Designing a minibinder against ribosomal protein uS8m

The target is the small ribosomal subunit protein uS8m, from Pezizomycotina.

Target sequence: MSLVHLANTCSHLQNASRARLGLTSIPDTKFHLALMLALQNSGFISSVVRGGAEPPPSHKLLTHPTSSDPAHPIEPVTRHNISSRRLWLGLKYWNSEPVLEKMSLVSKPTRRIWMDTSGLTKLVLGKNSGYVKGLTRTGECMYVSTDRGILEARECVERKLGGMLICRVR

Starting binder sequence: SYEEVEDILDAYMITFQQIDSEEARRLYREYQRAYDRFVRDYEESGRINLDQFDRLYSIYVEFYKRFYQQ

The predicted pose of the binder on its target:
Amino acid sequence: MSLVHLANTCSHLQNASRARLGLTSIPDTKFHLALMLALQNSGFISSVVRGGAEPPPSHKLLTHPTSSDPAHPIEPVTRHNISSRRLWLGLKYWNSEPVLEKMSLVSKPTRRIWMDTSGLTKLVLGKNSGYVKGLTRTGECMYVSTDRGILEARECVERKLGGMLICRVR
Amino acid sequence: SYEEVEDILDAYMITFQQIDSEEARRLYREYQRAYDRFVRDYEESGRINLDQFDRLYSIYVEFYKRFYQQ
């Protein structure tokens, strides 16, 4: 997994939200897909659709999560130019303000930050843990790469998991 | 669900408002008319009209391609 690509994605999503776009895309990678599904689960984005260089067909935006997993669409890569694979993301707004306001890396390519469940519990309660500031803003989320996938910190605490801190989103 | 569709369509509405040009205003008016029909049909039937959703999305994609995809 490349944190450089993730840094670009964080900047891109902030810029797209500031521009009030309804739809934007990022490179289709396994790590990006897992992270975007976690963001969707937390309510920061409305849709995650795998596709090509062009915006996806409308019916793919309406796929219900409970009837089919939008993270795992049954879509063979061979139907699209493989070099142009993209994840298409629906952005959300409340009272004309971005729901996804800020997204920033915690771990950097040169400095990876790992935390166990007790450290994550401190962060969720709004306390600092090590050199990482706690989640003090309402609705602020922390995403963690675990051996069970990318999960929000509160889910990590519930499941007694730890891992590498990826990013903060508010 | 209707709430999820509403979130999508409301985001598009906001995007149209970011560009102040004659072409952007024309597309926005077309979107608003289609949106009014979509809401009216939903209120009468209780069902999401997929053809009308596709119409709304198509107008947004035309706007997106003209003003943002370069």
């Amino acid at each position: 997994m490349s944190l450089v690509h993730l840094a670009n994605t964080c900047s891109h999503l902030q810029n797209a939200s500031r521009a009030r776009l309804g739809l934007t895309s990022i490179p289709d990678t396994k790590f990006h897909l897992a992270l975007m599904l976690a963001l969707q689960n937390s309510g920061f984005i409305s849709s995650v659709v795998r596709g090509g260089a062009e915006p996806p067909p409308s019916h793919k935006l309406l796929t219900h999560p409970t009837s089919s997993d939008p993270a795992h669409p049954i879509e063979p890569v061979t139907r699209h130019n493989i070099s142009s694979r993209r994840l298409w993301l629906g952005l959300k707004y409340w009272n004309s303000e971005p729901v996804l306001e800020k997204m920033s890396l915690v771990s950097k390519p040169t400095r990876r930050i790992w935390m166990d469940t007790s450290g994550l519990t401190k962060l969720v309660l709004g306390k600092n843990s090590g050199y990482v500031k706690g989640l003090t803003r309402t609705g602020e989320c922390m995403y963690v790469s675990t051996d069970r996938g990318i999960l929000e910190a509160r889910e990590c605490v519930e499941r007694k998991l730890g891992g590498m801190l990826i990013c903060r989103v508010r | 669900s209707y709430e999820e569709v509403e979130d999508i369509l409301d985001a598009y509405m906001i995007t149209f408002q970011q560009i102040d040009s004659e072409e952007a205003r024309r597309l926005y008016r077309e979107y608003q008319r289609a949106y009014d029909r979509f809401v009216r049909d939903y209120e009468e039937s209780g069902r999401i009209n997929l053809d009308q959703f596709d119409r709304l999305y198509s107008i947004y994609v035309e706007f997106y391609k003209r003003f943002y995809q370069q």

All structures and binding changes described here are computational predictions, and none has been checked by experiment.

Q: What happens when the binder's isoleucine 14 goes to serine in helix 1, and lysine 65 to arginine in helix 3?

A: The pair is predicted to be very damaging. In the starting design, Ile14 rests against the target's Arg20 and Tyr93, and Lys65 forms a salt bridge with the target's Glu54. The variant cannot be placed reliably, so its contacts are unknown. Arginine keeps the positive charge while serine gives up a hydrophobic surface, which makes position 14 the likelier culprit. The starting design remains the running best.

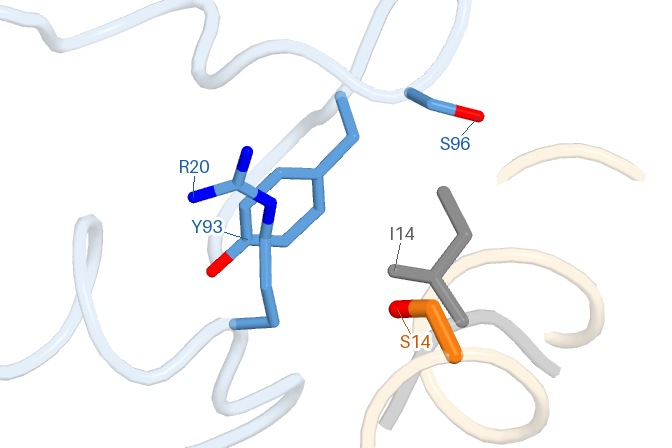
Isoleucine 14 to serine, with the old side chain in gray, the new one in orange, and the target's Arg20, Tyr93 and Ser96 in blue. The close-ups each come from a single predicted structure, whose polar contacts are dashed; some don't hold up in repeat predictions, and the text doesn't count them.

Q: How does the binder fare with phenylalanine 53 to leucine, in helix 3?

A: It is far less likely to bind, by the model, and the swap is dropped. Phe53 lies against the target's Ser58, Leu61 and Leu62, and with leucine no dependable arrangement emerges. Both side chains are hydrophobic, so this patch may need the reach and broad face of the ring.

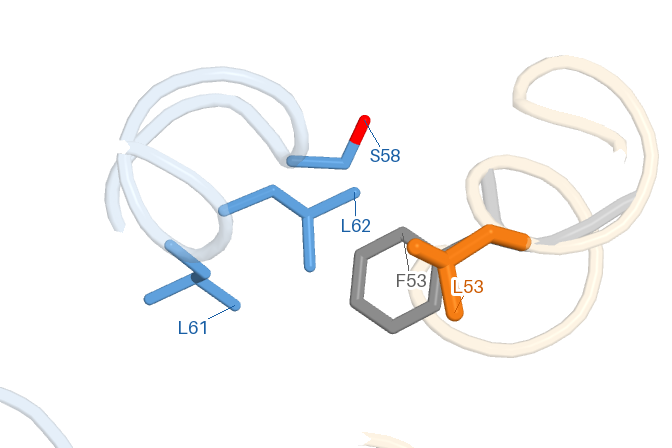
Phenylalanine 53 to leucine, overlaid on the earlier design's pose, beside the target's Ser58, Leu61 and Leu62.

Q: What about alanine 11 to leucine in helix 1, together with tyrosine 60 to phenylalanine in helix 3?

A: The modelled interface deteriorates sharply, and neither swap is kept. Ala11 sits against the target's Tyr93, while Tyr60 hydrogen bonds to the target backbone at Gly22 and Leu23. The model is unsure where the variant sits. Leucine may crowd a tight spot, and phenylalanine lacks the hydroxyl for those bonds, so either could be responsible.

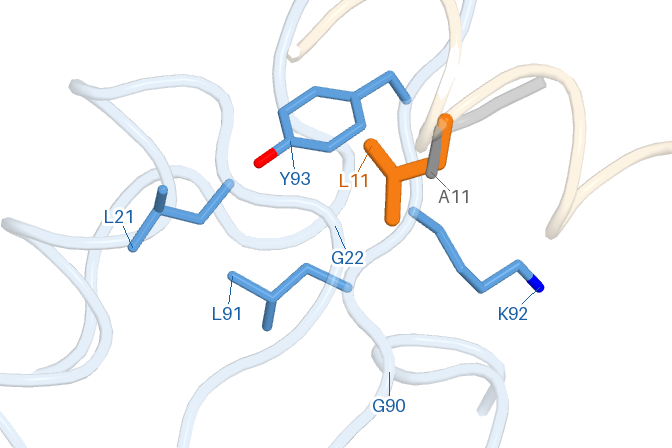
Alanine 11 to leucine, overlaid on the earlier design's pose, among target residues including Gly22, Lys92 and Tyr93.

Q: What does glutamate 4 to glutamine do, near the start of helix 1?

A: It is predicted to strengthen binding. Glu4 has no lasting contact with the target, whereas Gln4 hydrogen bonds to the backbone of the target's Ser46. The binder's neighbouring Val5 also settles against the target's Leu62. Glutamine is similar in size but uncharged, and its amide can donate a hydrogen bond, which plausibly suits a backbone partner. This design becomes the running best.

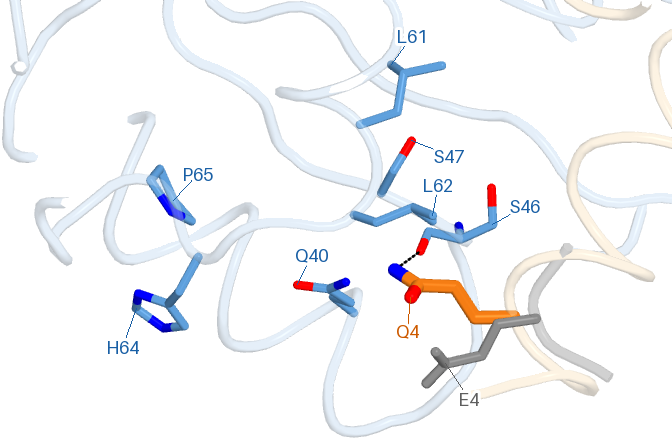
Glutamate 4 to glutamine, with target residues including Gln40, Ser46, Ser47 and Leu62.

Q: What follows from isoleucine 14 to tryptophan, paired with tyrosine 68 to methionine at the end of helix 3?

A: Binding is predicted to weaken greatly, so the running best stands. There, Ile14 touches the target's Arg20 and Ser96. Trp14 instead meets the target's Tyr93, Asn95 and Ser96, leaving Arg20 behind. Met68 lies against the target's Leu21, as Tyr68 does. Losing the Arg20 contact may be the cost of a bulky ring at 14, although the change at 68 could also contribute.

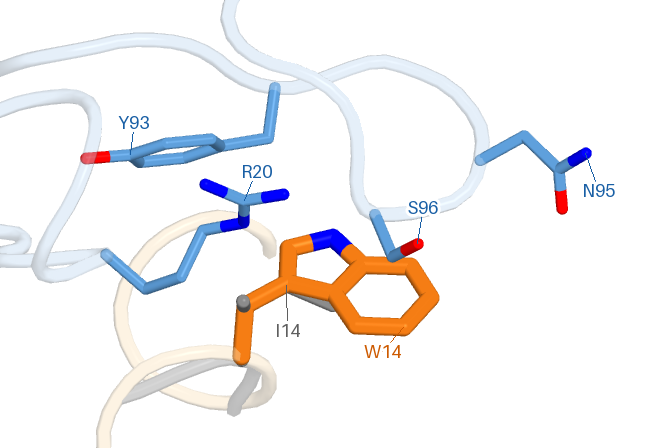
Isoleucine 14 to tryptophan, with the target's Arg20, Tyr93, Asn95 and Ser96.

Q: How do tyrosine 12 to isoleucine and threonine 15 to valine work out, both in helix 1?

A: Together they are predicted to be severely damaging, and both are discarded. Tyr12 covers the target's Gly22, while Thr15 touches the target's Leu21 and hydrogen bonds to its backbone at Arg20 and Gly22. The variant has no trustworthy placement. Valine has threonine's shape without its hydroxyl, and isoleucine lacks a flat ring to lay over glycine, so either loss might matter.

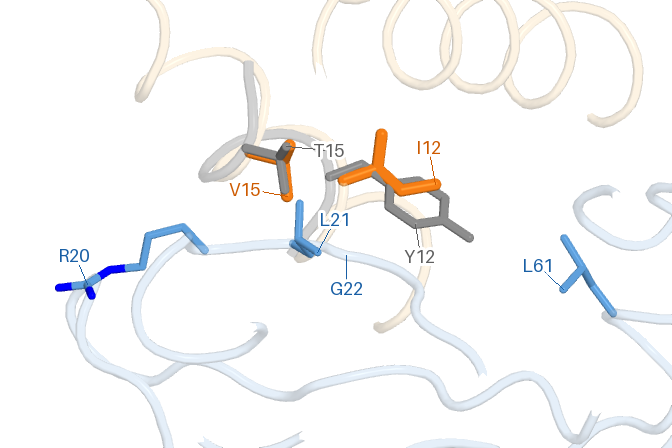
Threonine 15 to valine and tyrosine 12 to isoleucine, with the target's Arg20, Leu21, Gly22 and Leu61.

Q: What about threonine 15 to glutamine, with glutamine 69 to phenylalanine in the loop after helix 3?

A: The modelled interface improves, and both swaps join Gln4 in the running best. Gln15 keeps the hydrogen bond to the target's Gly22 backbone and the contact with Leu21, and leans on Arg20 instead of bonding to its backbone. Gln69 only grazes the target's Ala53, Glu54 and Pro55, whereas Phe69 sits against Ala53 and Glu54. The binder's Tyr60 also gives up its bond and contact with the target's Gly22 to rest on Leu23. Fuller packing at 69 may help, but the two swaps cannot be judged separately.

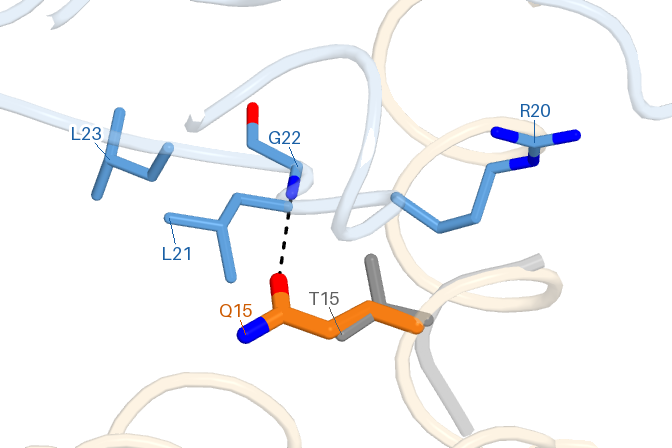
Threonine 15 to glutamine, beside the target's Arg20, Leu21, Gly22 and Leu23.

Q: What happens with isoleucine 14 to valine and phenylalanine 69 to methionine?

A: The combination is predicted to be advantageous. Val14 touches the target's Arg20 and Tyr93, as Ile14 does in the preceding design, while Met69 trades the target's Ala53 and Glu54 for Pro55. A flexible hydrophobic chain may fit well against the proline ring, though the smaller valine could share the credit. The running best now carries Gln4, Val14, Gln15 and Met69.

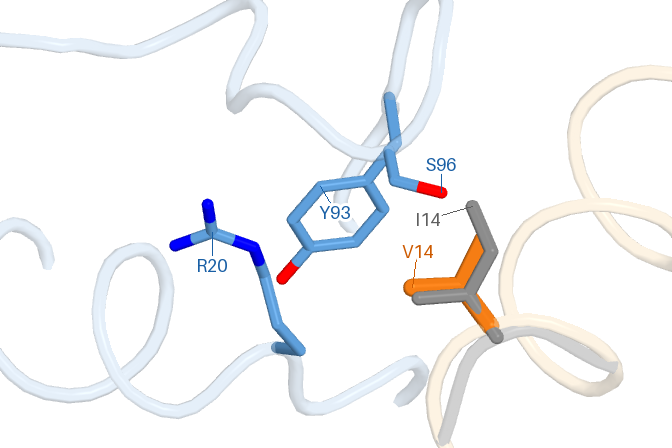
Isoleucine 14 to valine, with the target's Arg20, Tyr93 and Ser96.

Q: What is the effect of serine 45 to threonine, in helix 2?

A: The swap is predicted to be tolerated, with no real gain, and is not kept. Neither residue engages the target consistently, so the extra methyl group probably has nothing to act on.

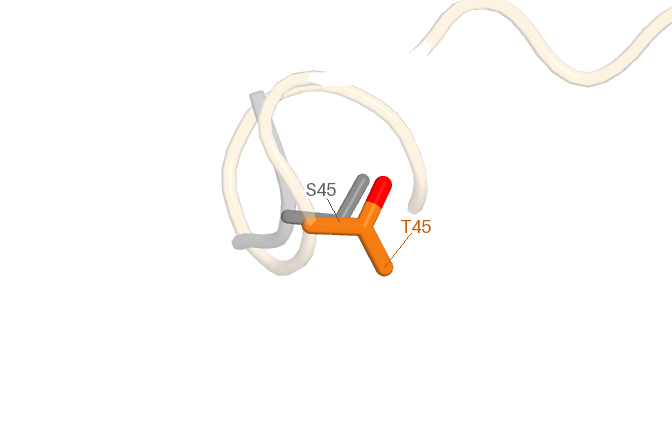
Serine 45 to threonine, with no target residue close enough to draw.

Q: How does the binder respond to alanine 11 to tyrosine?

A: By the model, it becomes much less likely to bind, and alanine stays. Ala11 meets the target's Tyr93 with just a methyl group, and with tyrosine no convincing complex forms. This suggests there is little room here, which would also fit the earlier design containing Leu11.

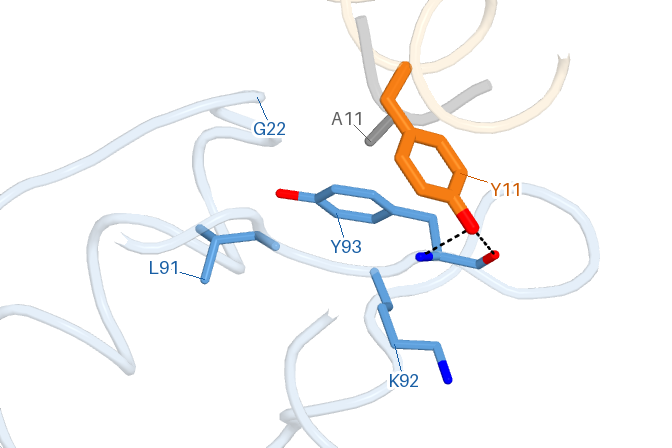
Alanine 11 to tyrosine, with the target's Gly22, Leu91, Lys92 and Tyr93.

Q: What does glutamate 6 to isoleucine do, in helix 1?

A: Predicted binding is about the same, and the running best is unchanged. Although this helix lines the interface, neither Glu6 nor Ile6 holds a contact with the target, which probably explains why losing the charge matters so little.

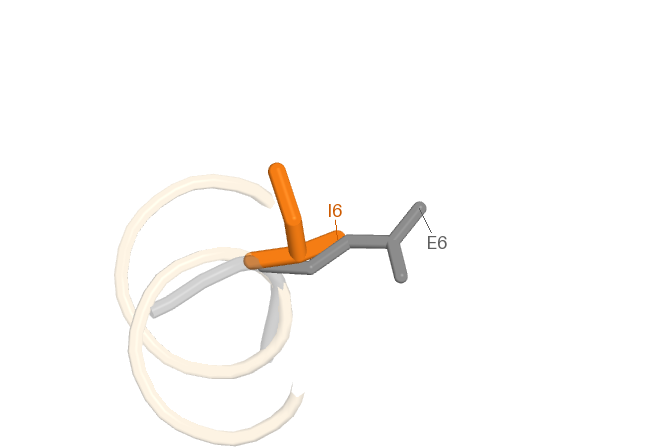
Glutamate 6 to isoleucine, with no target residue near enough to show.

Q: What about glutamate 22 to proline, in helix 2 of the binder?

A: The modelled interface neither improves nor deteriorates, so the swap is left out. Neither residue has a stable partner on the target. Proline often disrupts helices, but position 22 lies near the start of this one, where it is generally easier to accommodate.

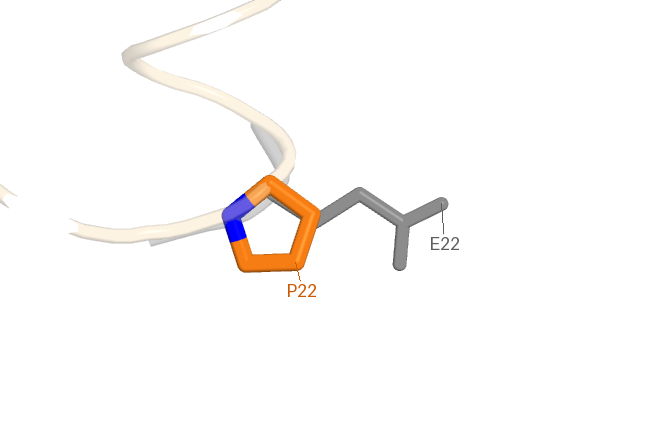
Glutamate 22 to proline, with no target residue within drawing range.

Q: What happens when glutamate 6 to isoleucine is combined with lysine 65 to arginine?

A: The pair is predicted to be tolerated without benefit, and is not carried forward. Position 6 again stays clear of the target, and Arg65 preserves the salt bridge that Lys65 makes with the target's Glu54. Either positive residue seems to serve. That points to Ser14 as the trouble in the first variant, although the binder has since changed elsewhere.

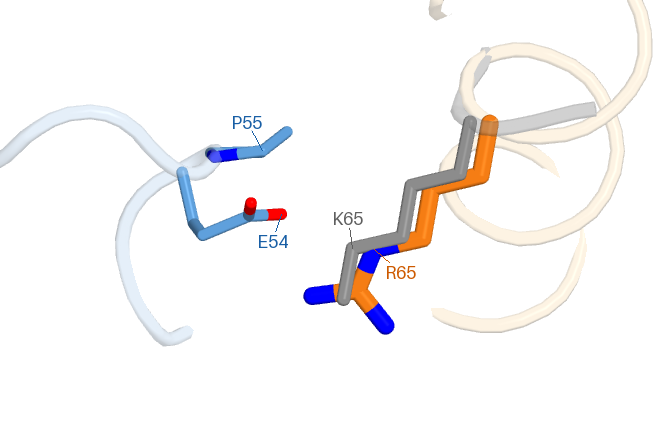
Lysine 65 to arginine, beside the target's Glu54 and Pro55.

Q: How does glutamate 62 to arginine fare, in helix 3?

A: The design is about as likely to bind, by the model, and the running best stands. The charge is reversed, but neither side chain makes a persistent contact, so the target presumably feels little of it.

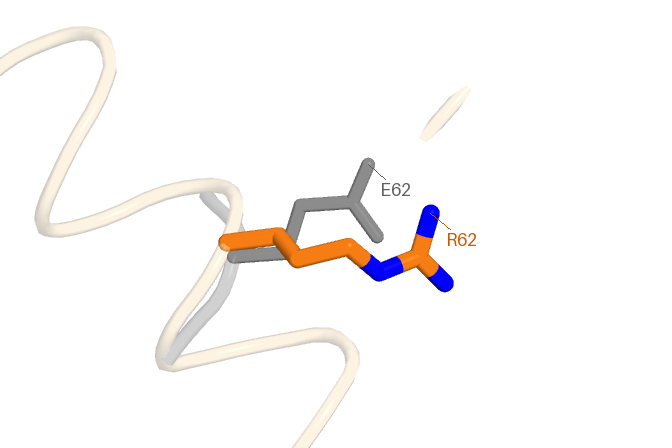
Glutamate 62 to arginine, with no target residue close enough to appear.

Q: What comes of tyrosine 68 to tryptophan, along with methionine 69 to histidine?

A: These swaps are predicted to weaken binding, and both are dropped. Trp68 retains tyrosine's contact with the target's Leu21. His69 loses methionine's packing against the target's Pro55 and merely brushes Ala53 and Glu54. The more polar histidine may suit that surface poorly, though the larger ring at 68 cannot be ruled out.

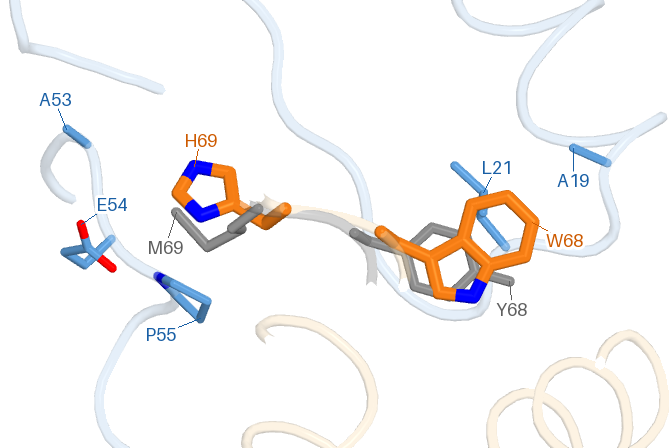
Methionine 69 to histidine and tyrosine 68 to tryptophan, with the target's Ala19, Leu21, Ala53, Glu54 and Pro55.

Q: What is the effect of tyrosine 64 to phenylalanine, in helix 3?

A: Predicted binding holds about level, and tyrosine is retained. Tyr64 nestles against the target's Pro55 and Trp88, and Phe64 keeps both while also reaching the target's Leu23. The ring appears to do the work here, with the hydroxyl dispensable.

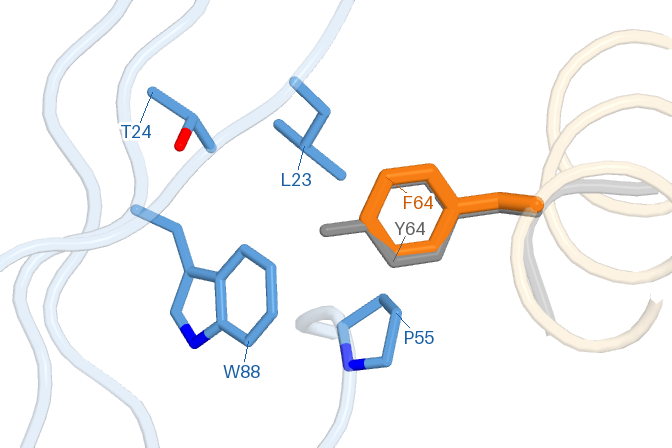
Tyrosine 64 to phenylalanine, with the target's Leu23, Thr24, Pro55 and Trp88.

Q: What happens with glutamine 18 to phenylalanine, in helix 1?

A: The modelled interface deteriorates badly, and the swap is rejected. Gln18 lies along the target's Arg20, whereas the Phe18 design cannot be positioned with any certainty. A rigid ring may fit less well beside that arginine than a flexible polar chain, but there are no new contacts to confirm this.

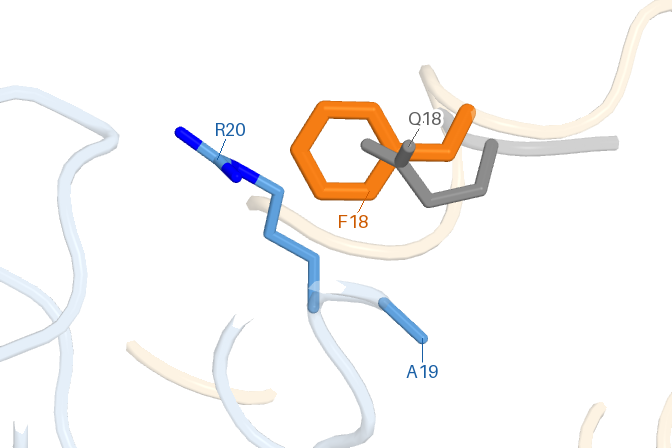
Glutamine 18 to phenylalanine, beside the target's Ala19 and Arg20.

The best design overall carries glutamate 4 to glutamine, isoleucine 14 to valine, threonine 15 to glutamine and glutamine 69 to methionine. By the model, it is far more likely to bind than the starting design, and its interface is predicted with confidence.

Final binder sequence: SYEQVEDILDAYMVQFQQIDSEEARRLYREYQRAYDRFVRDYEESGRINLDQFDRLYSIYVEFYKRFYMQ

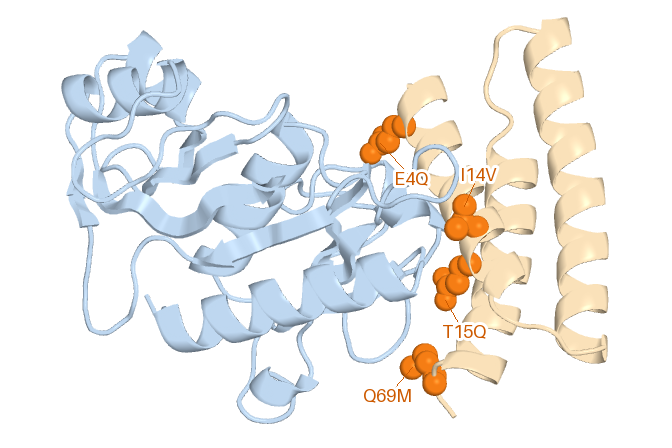
The whole final complex, with the target in pale blue, the binder in pale orange, and side chains that differ from the start as orange spheres.

The predictions favor a binder that meets this target with helices 1 and 3. On helix 1, they favor a neutral amide at 4 for the target's Ser46 backbone, a small residue at 11 against its Tyr93, and a modest hydrophobic one at 14 against its Arg20 and Tyr93. The target's loop from Arg20 to Gly22 is met by the binder's Tyr12, Gln18 and a hydrogen-bonding side chain at 15. The binder's Asp7, never varied, pairs with the target's Lys92.

On helix 3 and beyond, they favor phenylalanine at 53 for the target's Leu61 and Leu62, an aromatic ring at 64 for its Pro55 and Trp88, and a positive charge at 65 for its Glu54. The binder's Tyr60, Tyr68 and Met69 meet the target's Leu23, Leu21 and Pro55 respectively, though these positions were changed only in paired swaps. The binder's Asp54 and Tyr57, both untested, hydrogen bond to the target's Ser58 and Pro56 backbone respectively.

The clearest things to avoid are tyrosine at 11, phenylalanine at 18 and leucine at 53. Paired swaps also cast doubt on serine or tryptophan at 14, histidine at 69, and side chains that cannot hydrogen bond at 15 or 60. The swaps tried at 6, 22, 45 and 62, which make no lasting contact with the target, leave predicted binding essentially unchanged.